Substitutions in a nanobody against an ArnR1-like winged helix-turn-helix protein

The target, an ArnR1-like winged helix-turn-helix domain-containing protein: MLLTEFEKTILLSLFILAKGSTRRSVKLELLLSKFPIRHRKMVKQYLEGLVKGGYLSRKGDSFSINNDALKVISNYLVKGPRARL

The starting nanobody, numbered sequentially along its chain: QVQLQESGGGLVQAGGSLRLSCAASGSTSSMLIAGWYRQAPGKQRELVAVIAGGVTYYADSVKGRFTISRDNAKNTVYLQMDSLRPEDTAVYYCNAFLEGRSGRDYWGQGTQVTVSS

A model of the two together, with the target as the first chain:
């Protein structure tokens, strides 16, 4: 299943804020502070889907990335999205 | 039609600085993820820096020397390159995901950066 561009943005943002750790949680308010105000409602909605989709673990108002999210992020960071063609 | 346009490349002596720019045209959609990649002759393309949701990530080889930034009003991403070294010589490519574009990313044509001793 392909993630939307917005979902990938959220995963990458969480990865960076967690300094690459699956064991470090990121508070919702910190994540939201990195997005324009007009996007914050949408970020909250996508976070719920990413938890249900098995990419994030939630504890209260904090989120951590898991190994499935790392696979998405690692492929992006190593090679980038596929080249045009 | 959406296009990314890099500028700011050129020839510079080691220790010098360059600032690359990448502007999106043909769309008013925001850049959600934007980044810079580079490819030297005979090597695979590698990540240099990425900015997403206001956070930045750098390859270890450029950390502390390069700074990625974004101007959302101009829909433009920048790469400030300081303390340049001959090994930074490469074609630099801009990459971006735009809001509302069916998961497709876009690539620029590339700009040559050449660092001489």
């Amino acid at each position: 299943m392909l993630l939307t561009e917005f979902e990938k943005t959220i995963l990458l943002s969480l990865f960076i804020l967690a300094k690459g750790s699956t064991r470090r949680s990121v508070k919702l308010e910190l994540l939201l502070s990195k997005f324009p105000i007009r996007h914050r409602k949408m970020v909250k909605q996508y976070l719920e889907g990413l938890v249900k989709g098995g990419y994030l673990s939630r504890k209260g108002d904090s989120f951590s990335i898991n190994n499935d999210a790392l696979k998405v992020i690692s492929n992006y960071l190593v090679k980038g999205p596929r080249a045009r063609l | 039609q959406v296009q990314l346009q890099e500028s700011g490349g050129g020839l510079v002596q080691a220790g010098g600085s360059l600032r690359l720019s990448c502007a999106a045209s043909g769309s008013t959609s925001s850049m959600l993820i934007a980044g810079w990649y580079r490819q030297a002759p005979g090597k695979q393309r590698e990540l240099v820096a990425v900015i997403a949701g206001g956070v930045t990530y750098y390859a270890d080889s450029v950390k502390g020397r390069f700074t990625i930034s974004r101007d959302n009003a101009k829909n433009t991403v920048y790469l400030q390159m300081d303390s340049l070294r001959p090994e930074d010589t490469a074609v630099y490519y801009c990459n971006a995901f735009l809001e509302g574009r069916s998961g497709r990313d876009y690539w620029g044509q590339g700009t040559q950066v050449t660092v001489s001793s």

All structures and binding outcomes described here were computed, and none was measured.

Trial 1. F97D, in the binder's CDR3, ranked far better than the starting design and became the incumbent. The phenylalanine had lain against target E5, Y76 and P81, whereas the aspartate touched Y76 and hydrogen-bonded to it. In the binder's framework, Y37 gained contact with target Y76 and K79, and R45 bonded to the K79 backbone, although binder V50 and G103 lost contacts. Removing the bulky ring may have let the framework settle closer.

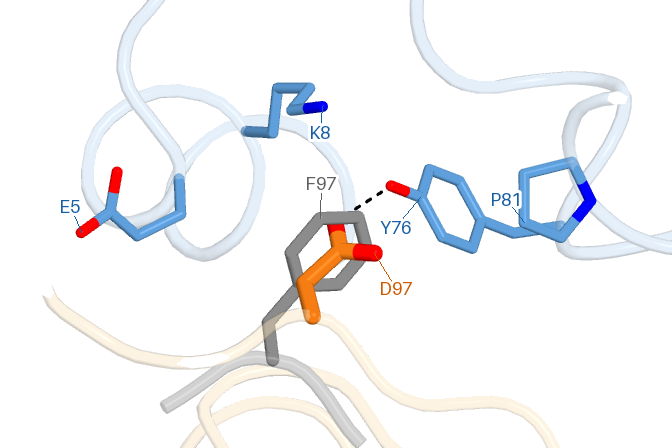
F97D with target E5, K8, Y76 and P81, showing the old side chain in gray, the new one in orange and target residues in blue. The close-ups each come from a single predicted structure, whose polar contacts are dashed; the discussion ignores those that don't recur across predictions.

Trial 2. L32E, in CDR1, scored far below the incumbent and was dropped. The leucine had rested on target E5 and F6, and the variant could not be placed reliably. A carboxylate would plausibly suit neither the acidic neighbor nor the aromatic one.

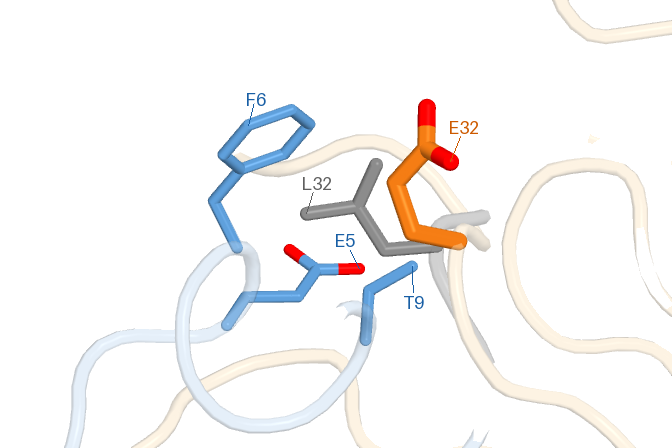
L32E beside target E5, F6 and T9.

Trial 3. V50L, in CDR2, ranked about level with the incumbent, which stayed. The valine had only grazed target L12, I16 and L77, while the longer leucine made firmer contact with L12. Binder D97 also reached target E5, but binder G100 and S102 lost their hydrogen bonds to it, so gains and losses may have cancelled.

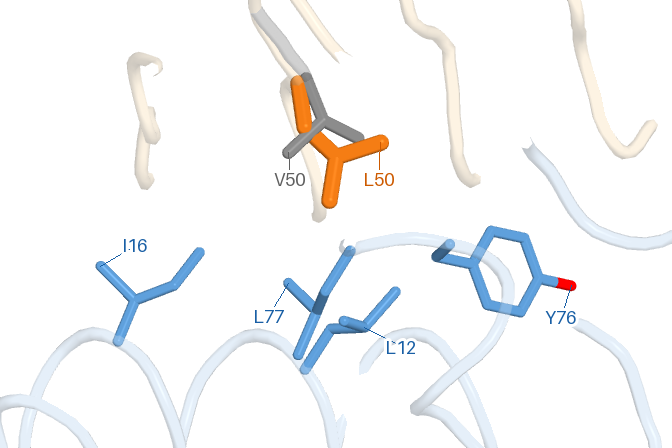
V50L among target L12, I16, Y76 and L77.

Trial 4. D105L, in CDR3, was predicted to bind more weakly and was not kept. The aspartate had touched target P81; the leucine met N75 and Y76 instead, and the binder shifted. Binder L32 gained a backbone hydrogen bond to target E5, but binder Y37 lost its packing against target Y76, K79 and G80, probably the greater cost.

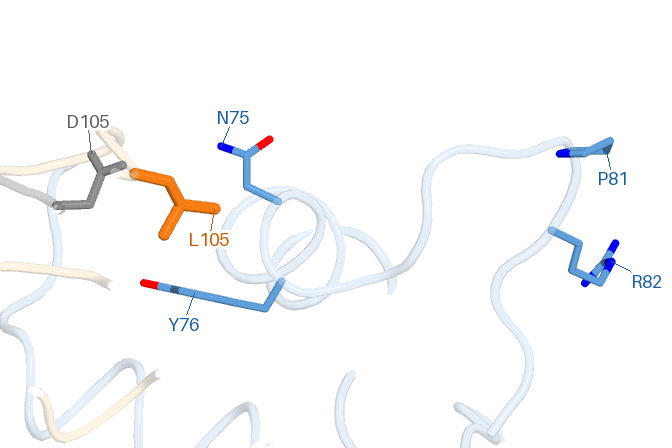
D105L near target N75, Y76, P81 and R82.

Trial 5. I33P in CDR1 and G53Y in CDR2 were together far inferior by the score, and both were discarded. The isoleucine had contacted target K8, T9, L12 and Y76, and the glycine had just brushed T9, S13 and K34. No dependable binding arrangement emerged. Proline restricts the backbone and tyrosine adds bulk, but their effects could not be separated.

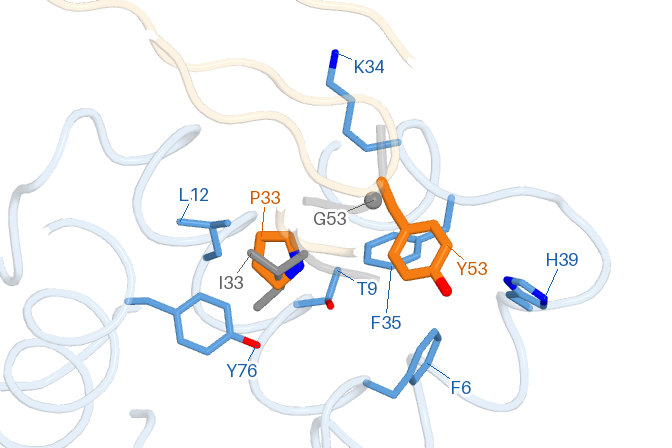
I33P and G53Y with target F6, T9, L12, K34, F35, H39 and Y76.

Trial 6. Y57W, in CDR2, ranked far worse, leaving the incumbent in place. The tyrosine had sat against target I16 and L77, and with tryptophan the complex became uncertain. The larger ring system may not have fitted this hydrophobic patch.

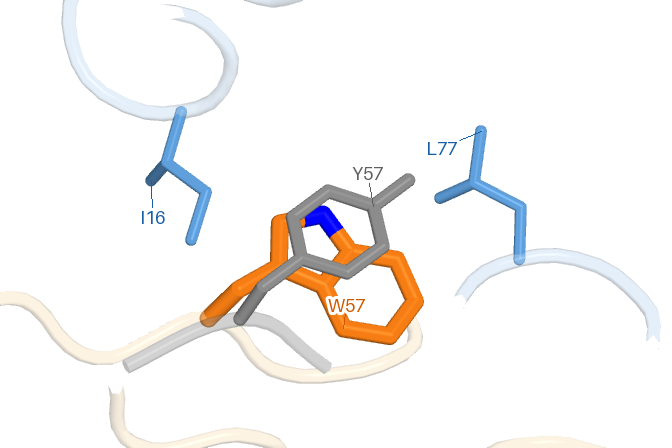
Y57W next to target I16 and L77.

Trial 7. D97Y, in CDR3, scored far below the incumbent and was set aside. The aspartate had hydrogen-bonded to target Y76, whereas the tyrosine variant had no trustworthy placement. Together with the starting phenylalanine, this suggested that the site had little room for an aromatic ring.

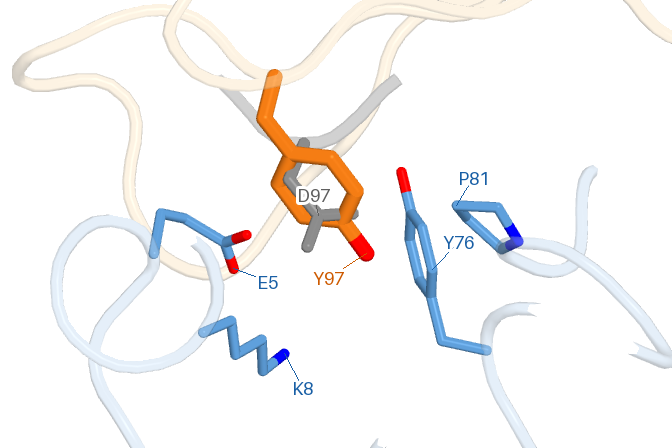
D97Y with target E5, K8, Y76 and P81.

Trial 8. G53D in CDR2, paired with E99Y in CDR3, was predicted to bind far more weakly, and neither was retained. The glycine had only skimmed target T9, S13 and K34, and the glutamate target E5. Those faint contacts did not explain why the variant could not be positioned reliably, or which substitution was responsible.

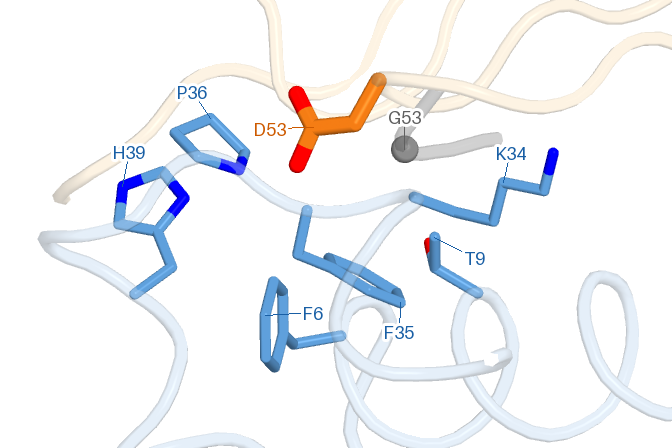
G53D near target F6, T9, K34, F35, P36 and H39.

Trial 9. L32I, in CDR1, ranked far worse and was rejected. Leucine had contacted target E5 and F6, yet its isomer gave no credible complex. Hydrophobicity alone was apparently insufficient: isoleucine branches closer to the backbone, which may have disturbed the fit or the loop's shape.

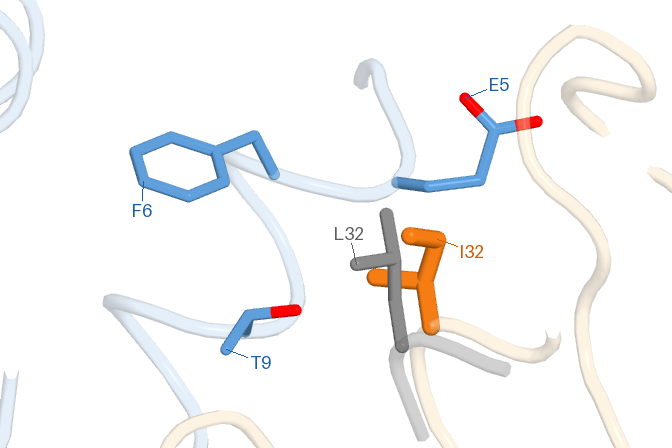
L32I beside target E5, F6 and T9.

Trial 10. G103H, in CDR3, was superior by the score and became the incumbent. The glycine had made no lasting contact with the target. The histidine lay against target L2 and hydrogen-bonded to the backbone of L3. Its ring, offering both a flat face and polar nitrogens, seemed to extend the interface onto the target's N-terminus.

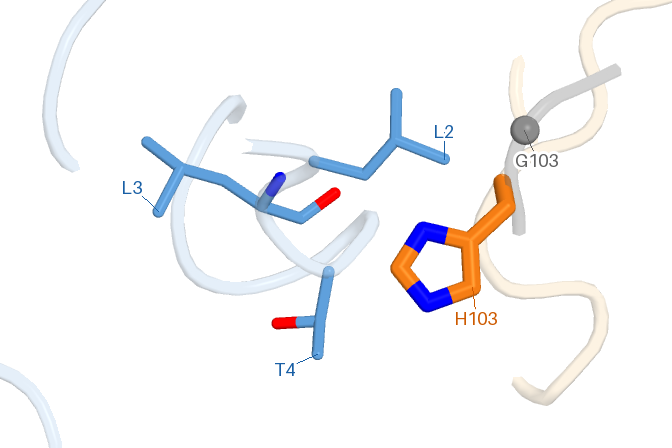
G103H with target L2, L3 and T4.

Trial 11. G53F, in CDR2, scored below the incumbent and was not adopted. Where glycine had hardly reached the target, phenylalanine nestled against T9, F35, P36 and H39, and binder Y57 gained contact with target F15. However, binder Y37 lost its packing with target Y76, binder A52 its contact with L12, and binder L47 its backbone bond to V78. In this background, filling one site appeared to loosen others.

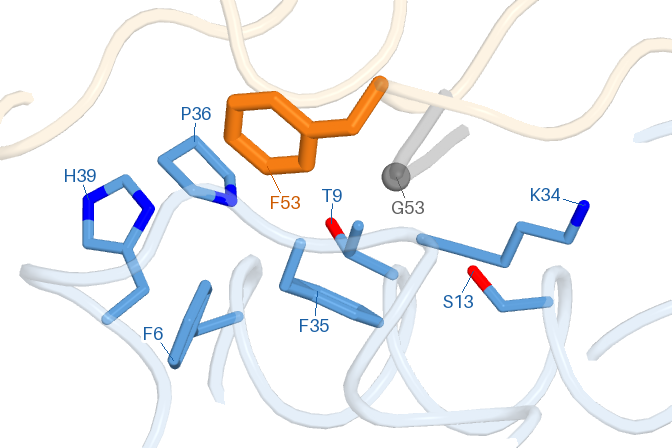
G53F with target F6, T9, S13, K34, F35, P36 and H39.

Trial 12. Y57L in CDR2 and Y106D in CDR3 together ranked worse, so the incumbent stood. Leucine kept the tyrosine's contact with target I16 but not with L77, while position 106 had no stable contact before or after. Binder Y37 also lost its packing against target Y76, K79 and G80. The shorter reach at 57 was a possible cause, but neither substitution was tested alone.

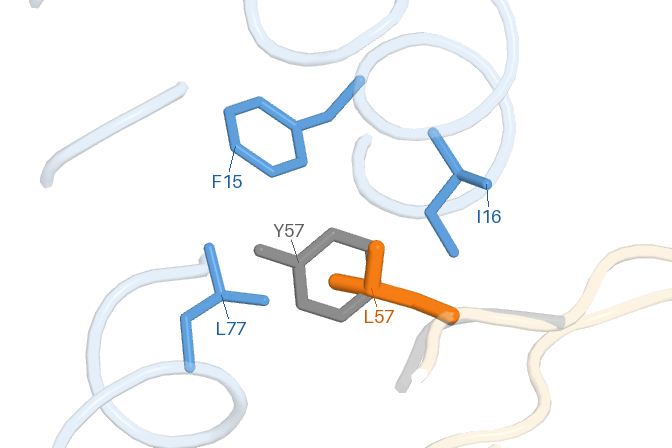
Y57L near target F15, I16 and L77.

Trial 13. G53F in CDR2, combined with D97L in CDR3, was predicted to bind more tightly, and the pair entered the incumbent. Replacing the barely engaged glycine, F53 met target F6, T9, F35, P36 and H39. Position 97 exchanged a salt bridge with target K8 and a hydrogen bond to Y76 for packing against E5 and K8. Binder D105 now bonded to target Y76, while binder I33 and A52 lost contacts. Since G53F alone had ranked worse, the leucine evidently helped alongside F53, perhaps by letting both loops seat together; its value without F53 remained unknown.

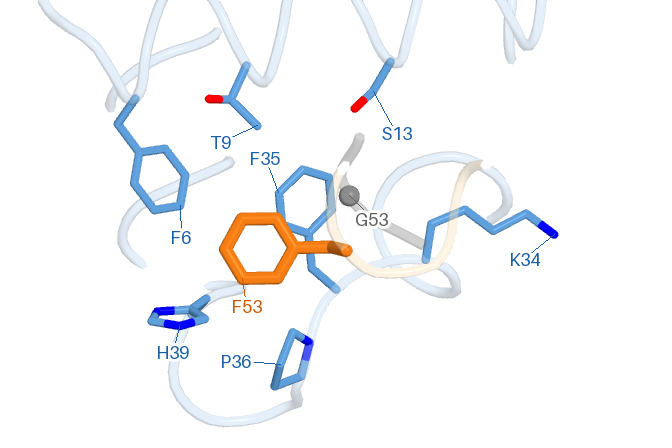
G53F, made together with D97L, among target F6, T9, S13, K34, F35, P36 and H39.

Trial 14. Y57R, in CDR2, was inferior by the score and was dropped. Arginine kept the contact with target I16 but traded L77 for F15, and binder Y37 lost its packing with target Y76. A flexible, charged side chain seemed a poorer match than tyrosine for the nonpolar I16 and L77.

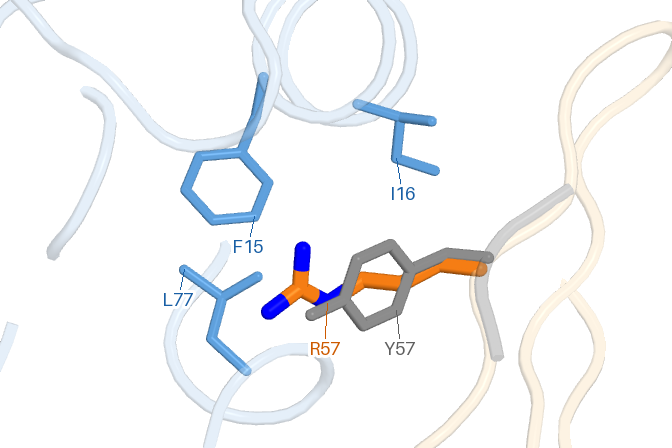
Y57R near target F15, I16 and L77.

Trial 15. F53H, in CDR2, ranked far worse and was not carried forward. Histidine retained target T9 and F35 but lost the phenylalanine's contacts with F6, P36 and H39. The smaller, more polar ring probably filled this largely hydrophobic site less well.

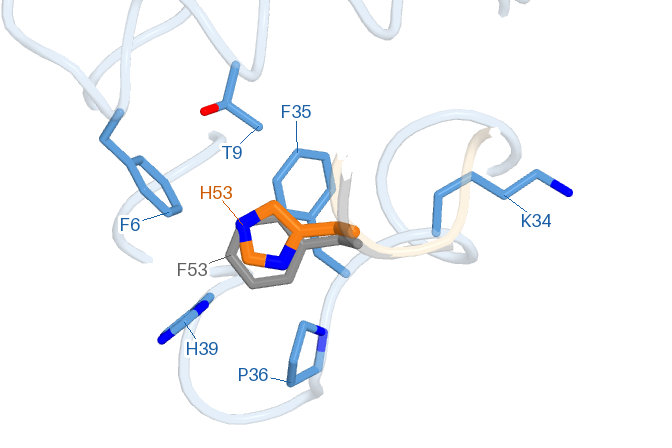
F53H with target F6, T9, K34, F35, P36 and H39.

Trial 16. L32K in CDR1 and R101N in CDR3 jointly scored far below the incumbent, and both were abandoned. The leucine had touched target E5, F6 and T9, and the arginine's backbone had bonded to E5. The variant's position on the target was unresolved. Losing L32 fitted the earlier results there, although R101N could also have contributed.

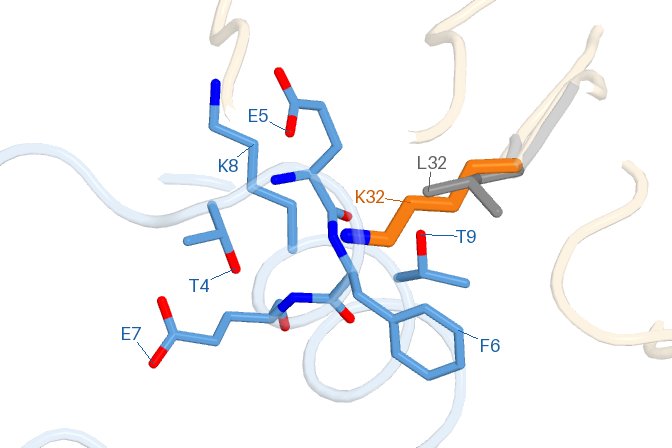
L32K, laid onto the earlier design's pose, with target T4, E5, F6, E7, K8 and T9.

Trial 17. L98F, in CDR3, scored about the same as the incumbent and was not taken up. Both side chains made only glancing contact with target E5, so the added ring presumably had little to act on.

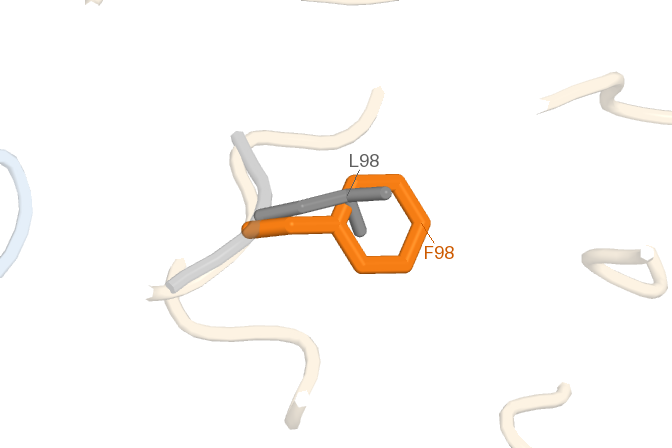
L98F, with no target residue close enough to be drawn.

Trial 18. F53W, in CDR2, was predicted to bind about as tightly as the incumbent, which was kept. Tryptophan held target F35, P36 and H39 but gave up F6 and T9. Binder A52 regained its contact with target L12 and its backbone bond to S13, possibly balancing the loss.

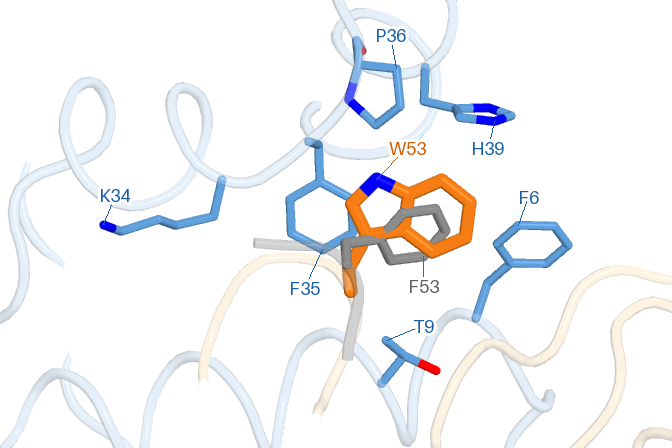
F53W with target F6, T9, K34, F35, P36 and H39.

The best design overall came from trial 13 and differed from the start by G53F, F97L and G103H. It ranked far better than the starting nanobody, and its interface was predicted with confidence.

Its sequence: QVQLQESGGGLVQAGGSLRLSCAASGSTSSMLIAGWYRQAPGKQRELVAVIAFGVTYYADSVKGRFTISRDNAKNTVYLQMDSLRPEDTAVYYCNALLEGRSHRDYWGQGTQVTVSS

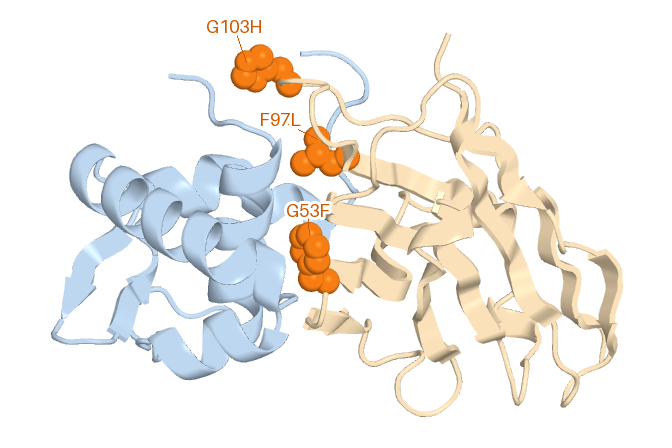
The final complex, with the target in pale blue, the binder in pale orange and side chains that differ from the start as orange spheres.

On the target's helical face, the predictions favored closely fitted nonpolar and aromatic side chains: binder L32 against target E5, F6 and T9, and binder Y57 across I16 and L77. Binder I33 and V55 also covered this face, though neither was varied alone. At binder position 53, phenylalanine or tryptophan suited the site around target F35, P36 and H39, with leucine present at 97. Position 97 itself did best without an aromatic ring, and histidine at 103 added a hold on target L2.

Toward the target's C-terminus, the favored designs combined packing with hydrogen bonds. Binder Y37, R45, L47 and W107 lined the stretch from target Y76 to A83, and binder D105 bonded to Y76. Several lower-ranked variants lost the packing of Y37 there.

The predictions argued against replacing binder L32 or Y57, even conservatively, and against histidine at 53, an aromatic ring at 97 or leucine at 105. They also disfavored new contacts gained at the expense of the framework's grip on the target's tail.